Mutating a minibinder against an ArsR family regulator

The target is an ArsR family transcriptional regulator from Nocardiopsis.

Target sequence: MLTSEQRLSAIQRLGRALSDPTRCRLLLALLEGPDYPAGLADRLGLTRQNVSNHLACLRDCGLVHTHARGRQVSYELVDDSLAHALEDLLQVVWGTTQPHETLTPSGEQSRAV

Starting binder sequence: SPSRERERRLKARLLQARSDYQNAIRRAARAEGEDREEAEREVEDAFEIFFEASMAYKDFKRSQ

This is the structural model for those sequences.
């Protein structure tokens, strides 16, 4: 039972986190399960420093947790509700059409406007 | 194909491990008194399985 102000704050926090393409890539990678910063950096072709900085931002926004695993620390999405929300966002049919004239052949992007 | 079948098996294992981890978390949230330590141990065990499933799936995807 969130107040109107708490609801706004939660949405704004999520919006700030999602405004950066690297943070989005990290969240999508973590949607496929927990990982170490080094593994994320390697899989995404990013520096470890860049990944660590963005993971800190996601943690400060309340979107990811750390989980100790031996001497290393893994990152995971904060809870199942966030994972489901991200999965649902990926299923949205956006109202904006991608013009096929600005891309290579439109076979996979079959919308014509 | 053998590659497509292995991917499906690894993904299914990952999804099952995620579900088991979430269930362990829910059980730990309800646990009281002496049961709490055992429930927390179950969370750690389930996380380890989930983490290993995550790595196996991601490693397979990278090798494609």
């Amino acid at each position: 039972m969130l107040t109107s102000e708490q609801r706004l704050s939660a949405i704004q926090r999520l919006g700030r986190a999602l405004s950066d393409p690297t943070r989005c890539r990290l969240l999508l990678a973590l949607l496929e399960g927990p990982d170490y910063p080094a593994g994320l950096a390697d899989r995404l072709g990013l520096t470890r420093q860049n990944v660590s900085n963005h993971l800190a931002c996601l943690r400060d926004c309340g979107l990811v947790h750390t989980h100790a695993r031996g001497r290393q620390v893994s990152y995971e999405l904060v809870d199942d509700s966030l994972a489901h929300a991200l999965e649902d966002l990926l299923q949205v049919v956006w109202g904006t059409t991608q013009p096929h004239e600005t891309l290579t052949p439109s076979g996979e992007q079959s919308r014509a406007v | 194909s053998p590659s497509r079948e292995r991917e499906r098996r690894l993904k299914a294992r990952l999804l099952q491990a995620r579900s088991d981890y979430q269930n362990a978390i829910r059980r730990a949230a309800r646990a009281e008194g002496e049961d709490r330590e055992e429930a927390e141990r179950e969370v750690e065990d389930a996380f380890e399985i989930f983490f290993e499933a995550s790595m196996a799936y991601k490693d397979f995807k990278r090798s494609q």

All structures and binding outcomes here are computed predictions, not measurements.

What happens when the binder changes E to Y at position 44 and F to V at position 51? E44 hydrogen-bonds to target H67, and F51 rests against target P34, D35, Y36, R69 and S74. The design ranks far worse than the start, which remains the current lead. It cannot be placed reliably on the target, so lost aromatic packing is only a possible cause.

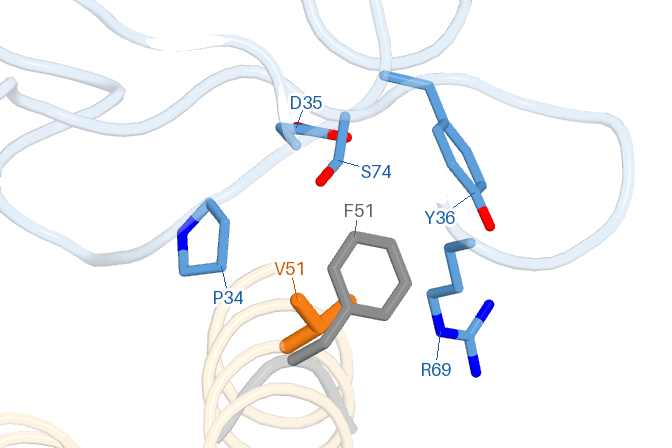
F to V at position 51, overlaid on the earlier pose, with the old side chain gray, the new one orange and target P34, D35, Y36, R69 and S74 blue. Dashes in these pictures mark polar contacts in a single prediction; the text counts only contacts that most of the models share.

How about Q to E at position 22, I to K at 25 and K to R at 58? Q22 touches target D80, I25 has no steady partner, and K58 contacts target E32 through D35 and R43. Predicted affinity rises, and this becomes the current lead. E22 stays against D80 despite their like charges, K25 grazes target V78, and R58 keeps the salt bridge to D35 and the hydrogen bond to the target P34 backbone. Other contacts come and go, leaving no clear explanation for the gain.

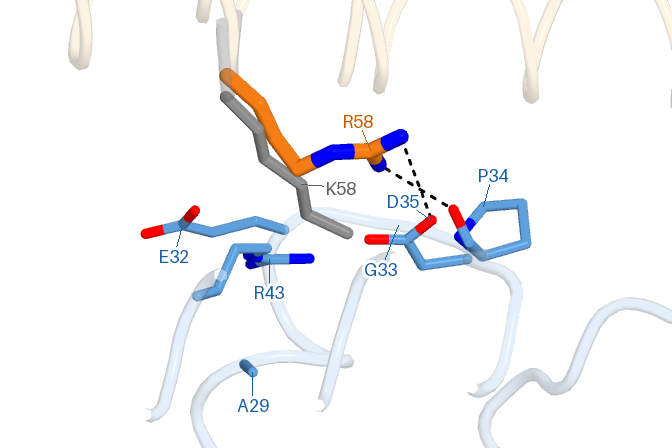
K to R at position 58, with target E32, G33, P34, D35 and R43.

What follows from E to V at position 44, F to Y at 51 and K to L at 61? E44 bonds to target H67, F51 covers the patch around target P34, and K61 forms a salt bridge with target E32. This is a far poorer predicted binder. Its placement is too uncertain to show which mutation matters.

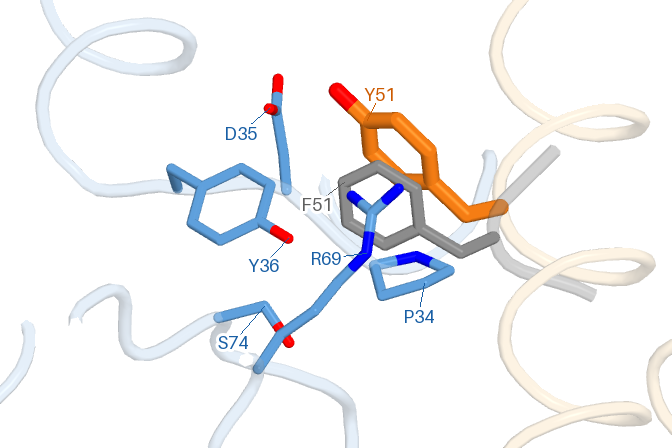
F to Y at position 51, with target P34, D35, Y36, R69 and S74.

What do N to R at position 23 and S to G at 54 do? N23 has no steady target contact, while S54 hydrogen-bonds to the target E32 backbone and touches G33. The design ranks far better and becomes the current lead, retaining the mutations at 22, 25 and 58. R23 finds no partner, and G54 only brushes E32 and G33. Binder K25 gains a salt bridge to target E76, and binder R18 and E22 reach target A83 and D79, respectively. Removing a side chain may let the helix settle against the target loop, though neither mutation is tested alone.

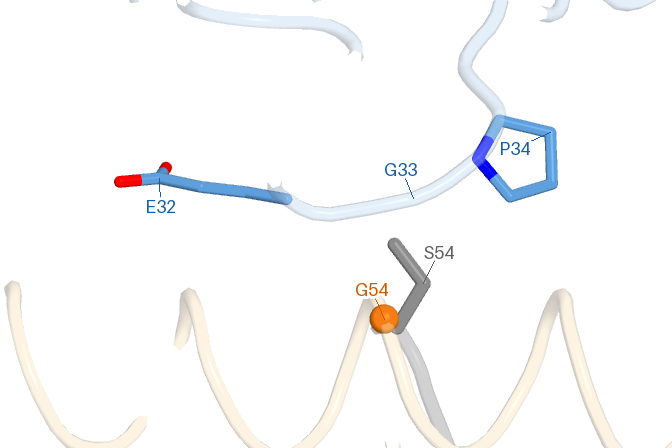
S to G at position 54, with target E32, G33 and P34.

Do E to Q at position 22 and R to A at 62 matter? E22 lies against target D79 and D80, and R62 has no steady partner. Predicted affinity is about unchanged, and the current lead stays. Q22 touches the same aspartates without the like charge, suggesting that repulsion costs little here.

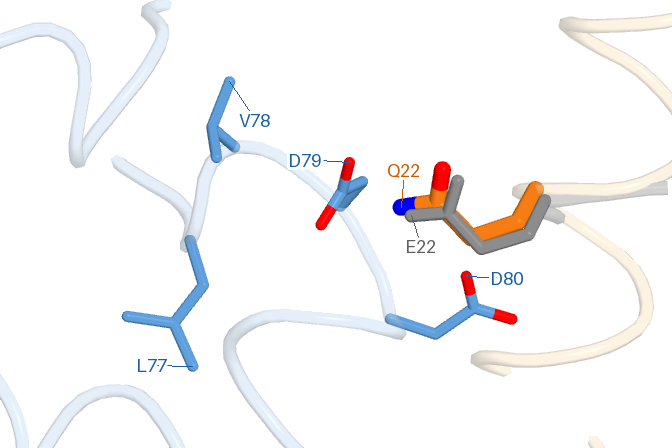
E to Q at position 22, with target L77, V78, D79 and D80.

What about E to G at binder positions 32 and 34, with M to E at 55? None of these residues steadily touches the target. The design ranks about the same and is not kept. The replacements make no lasting contacts either, which probably explains the tolerance.

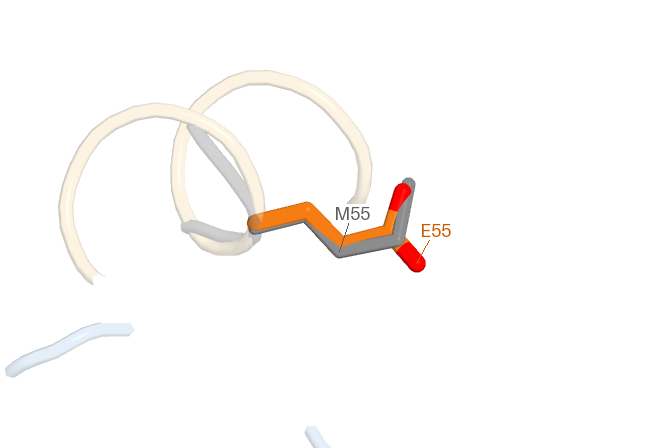
M to E at position 55, with no target residue near enough to draw.

How does the binder take F to T at position 51 and K to L at 61? F51 now contacts target P34, Y36, R69 and S74, and K61 pairs with target E32. Predicted affinity falls sharply. T51 merely grazes P34, and L61 hardly reaches E32. Threonine probably cannot fill the ring's space, and leucine cannot form a salt bridge, so both may contribute.

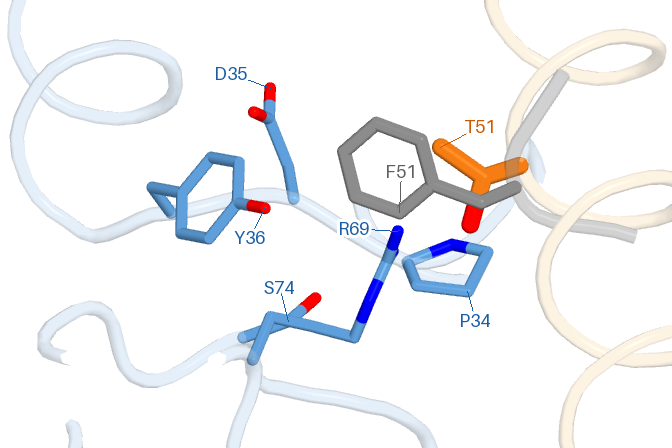
F to T at position 51, with target P34, D35, Y36, R69 and S74.

What if E to Q at position 22 comes with A to R at 56? E22 sits against target D79 and D80, while A56 has no steady contact. The ranking holds about level, and the current lead stays. Q22 keeps both neighbours and R56 gains none, again suggesting that position 22 does not need its charge.

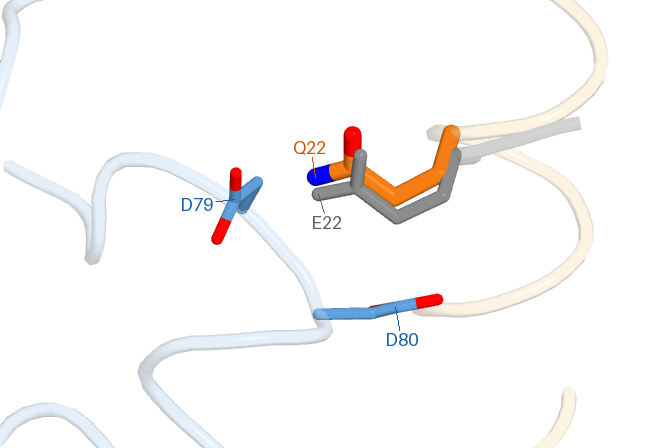
E to Q at position 22, with target D79 and D80.

Where do F to L at position 50 and R to T at 58 leave the design? F50 lies on target G33 and P34. R58 hydrogen-bonds to the target backbone at E32 and P34, pairs with D35 and touches R43. It ranks far worse than the current lead. L50 retains only P34, while T58 bonds to E32 and touches R43 but loses D35 and P34. The bridge from binder K25 to target E76 also disappears. Both smaller side chains plausibly hold the target loop less well.

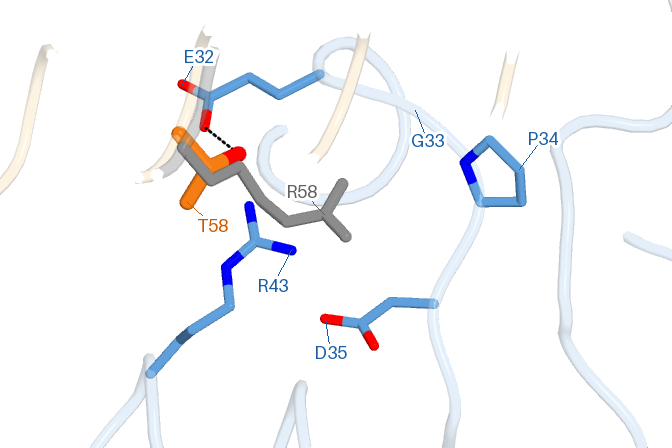
R to T at position 58, with target E32, G33, P34, D35 and R43.

What comes of L to S at position 14 and F to W at 50? L14 leans on target E32, and F50 on target G33 and P34. The result is a poorer predicted binder. S14 scarcely meets E32, W50 keeps both contacts and adds target E76, and binder R18 leaves target A83. The lost packing may outweigh the added contact, or the larger ring may fit less comfortably.

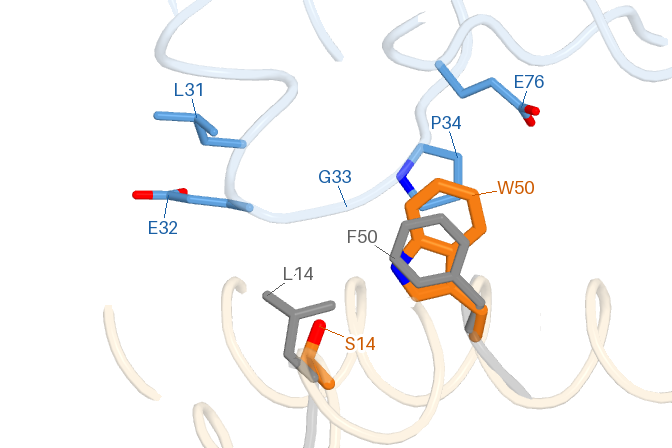
F to W at position 50 and L to S at 14, with target L31, E32, G33, P34 and E76.

How do Y to M at position 21, E to N at 22 and F to R at 47 fare? Y21 hydrogen-bonds to target H67 and E76, E22 touches target D79 and D80, and F47 rests on target P34 and H67. Predicted affinity falls steeply. M21 has no steady contact, N22 bonds to the D80 backbone, and R47 keeps H67 and pairs with E76 but leaves P34. The new polar contacts apparently cannot replace what the aromatic residues supply.

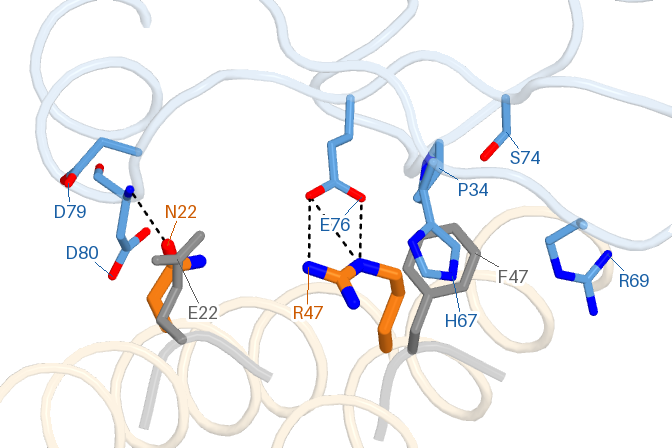
F to R at position 47 and E to N at 22, with target P34, H67, E76, D79 and D80.

And E to R at position 22 with F to G at 47? E22 adjoins target D79 and D80, and F47 spans target P34 and H67. This design ranks far worse and has no dependable placement. Arginine should suit acidic neighbours, so losing the ring for a helix-weakening glycine seems the likelier cause, though no contacts confirm it.

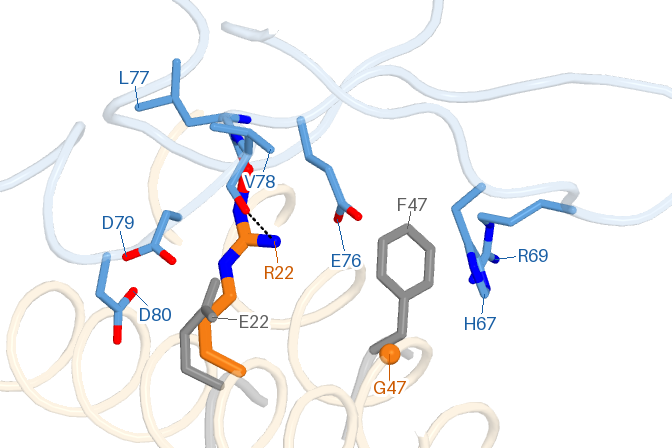
E to R at position 22 and F to G at 47, with target H67, R69, E76, D79 and D80.

What is the effect of F to Y at position 51 and R to F at 58? F51 meets target P34, Y36, R69 and S74, while R58 bonds to the target loop's backbone and D35. The design is a far poorer predicted binder. Y51 touches P34, D35 and Y36 but loses R69 and S74, and F58 touches only target R43. The added hydroxyl may displace the ring at 51, and phenylalanine cannot supply arginine's polar bonds.

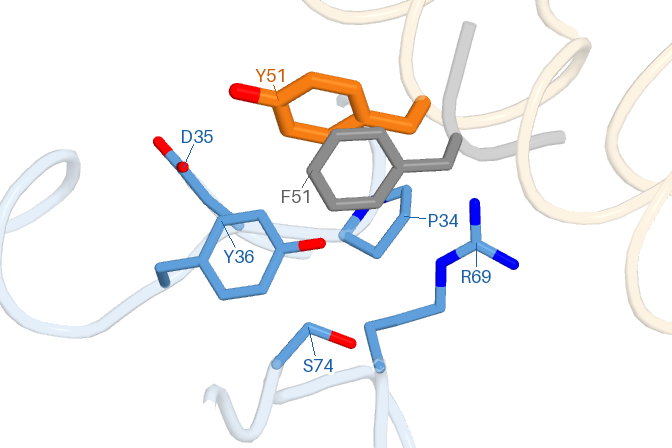
F to Y at position 51, with target P34, D35, Y36, R69 and S74.

What happens with E to A at position 48 and F to K at 51? E48 forms a salt bridge with target R69, which also belongs to the patch under F51. Predicted affinity falls a long way. A48 hardly reaches R69, K51 only brushes target P34, and binder R58 loses its bond to the P34 backbone. A flexible, positive lysine probably makes a poor substitute for a flat ring beside R69.

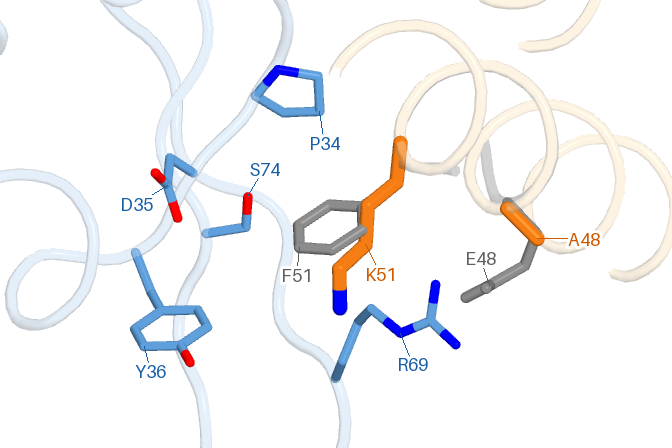
F to K at position 51 and E to A at 48, with target P34, D35, Y36, R69 and S74.

How do E to V at position 48 and F to I at 51 compare? Both original residues contact target R69, and F51 also meets target P34, Y36 and S74. The design ranks far worse than the current lead. V48 loses the salt bridge, and I51 keeps only P34 and Y36. Hydrophobic character alone seems insufficient here, with R69 left almost untouched by either position.

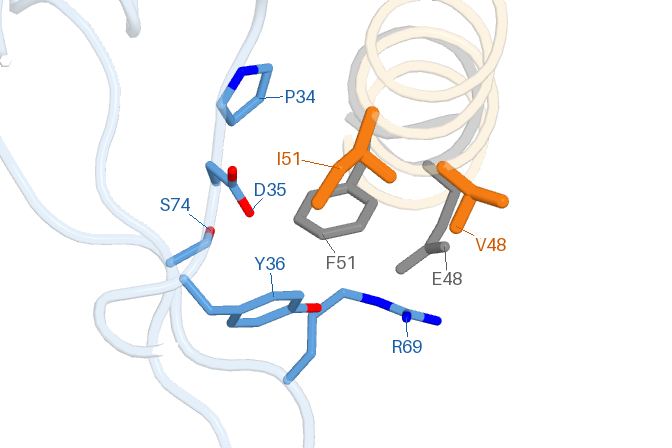
F to I at position 51 and E to V at 48, with target P34, D35, Y36, R69 and S74.

What about F to V at position 51 with Y to H at 57? F51 covers its usual patch, and Y57 lies against target E32. Predicted affinity falls sharply. H57 hydrogen-bonds to E32, but V51 retains only target P34, and binder R58 loses its bonds to target P34 and D35. The ring at 51 may help seat the helix so that R58 can reach the loop.

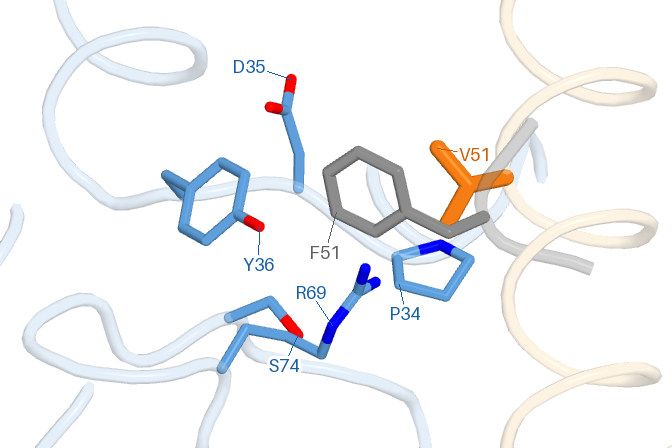
F to V at position 51, with target P34, D35, Y36, R69 and S74.

Which design ranks best overall? It combines Q to E at position 22, N to R at 23, I to K at 25, S to G at 54 and K to R at 58. It is a far better predicted binder than the start, with a confidently modelled interface.

Final binder sequence: SPSRERERRLKARLLQARSDYERAKRRAARAEGEDREEAEREVEDAFEIFFEAGMAYRDFKRSQ

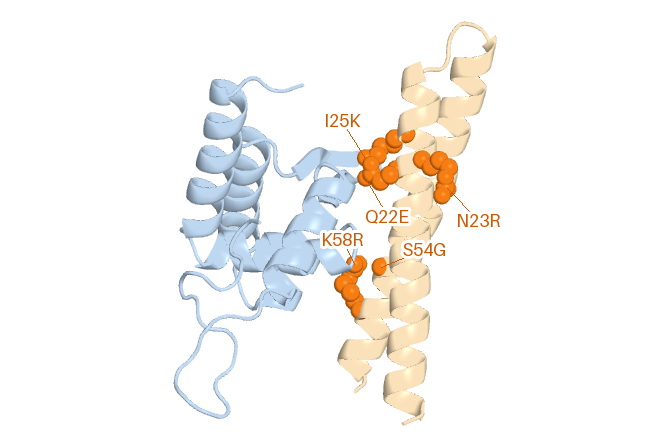
The whole final complex, with the target pale blue, the binder pale orange and side chains that differ from the start as orange spheres.

What does this target want from a binder? The predictions favor an aromatic centre: binder F47, F50 and F51 around target P34, with binder Y21 hydrogen-bonding to target H67 and E76. Phenylalanine at 51 has the most support, since every design replacing it, even with tyrosine, ranks far worse, although each carries other mutations too. Beside the target loop, they favor glycine at 54, seen only together with R23, and a long, positive side chain at 58 that reaches target D35 and the nearby backbone.

Around this centre, the favored design matches charges: binder K11 with target E87, K25 with target E76, E48 with target R69, and K61 with target E32. Binder E44 adds a hydrogen bond to target H67. Position 22 accepts E or Q, and binder positions 32, 34, 55, 56 and 62 tolerate the mutations tried. The predictions argue against shrinking the central rings, trading them for charged side chains, or giving up the polar bonds at 58, even when a new contact appears in exchange.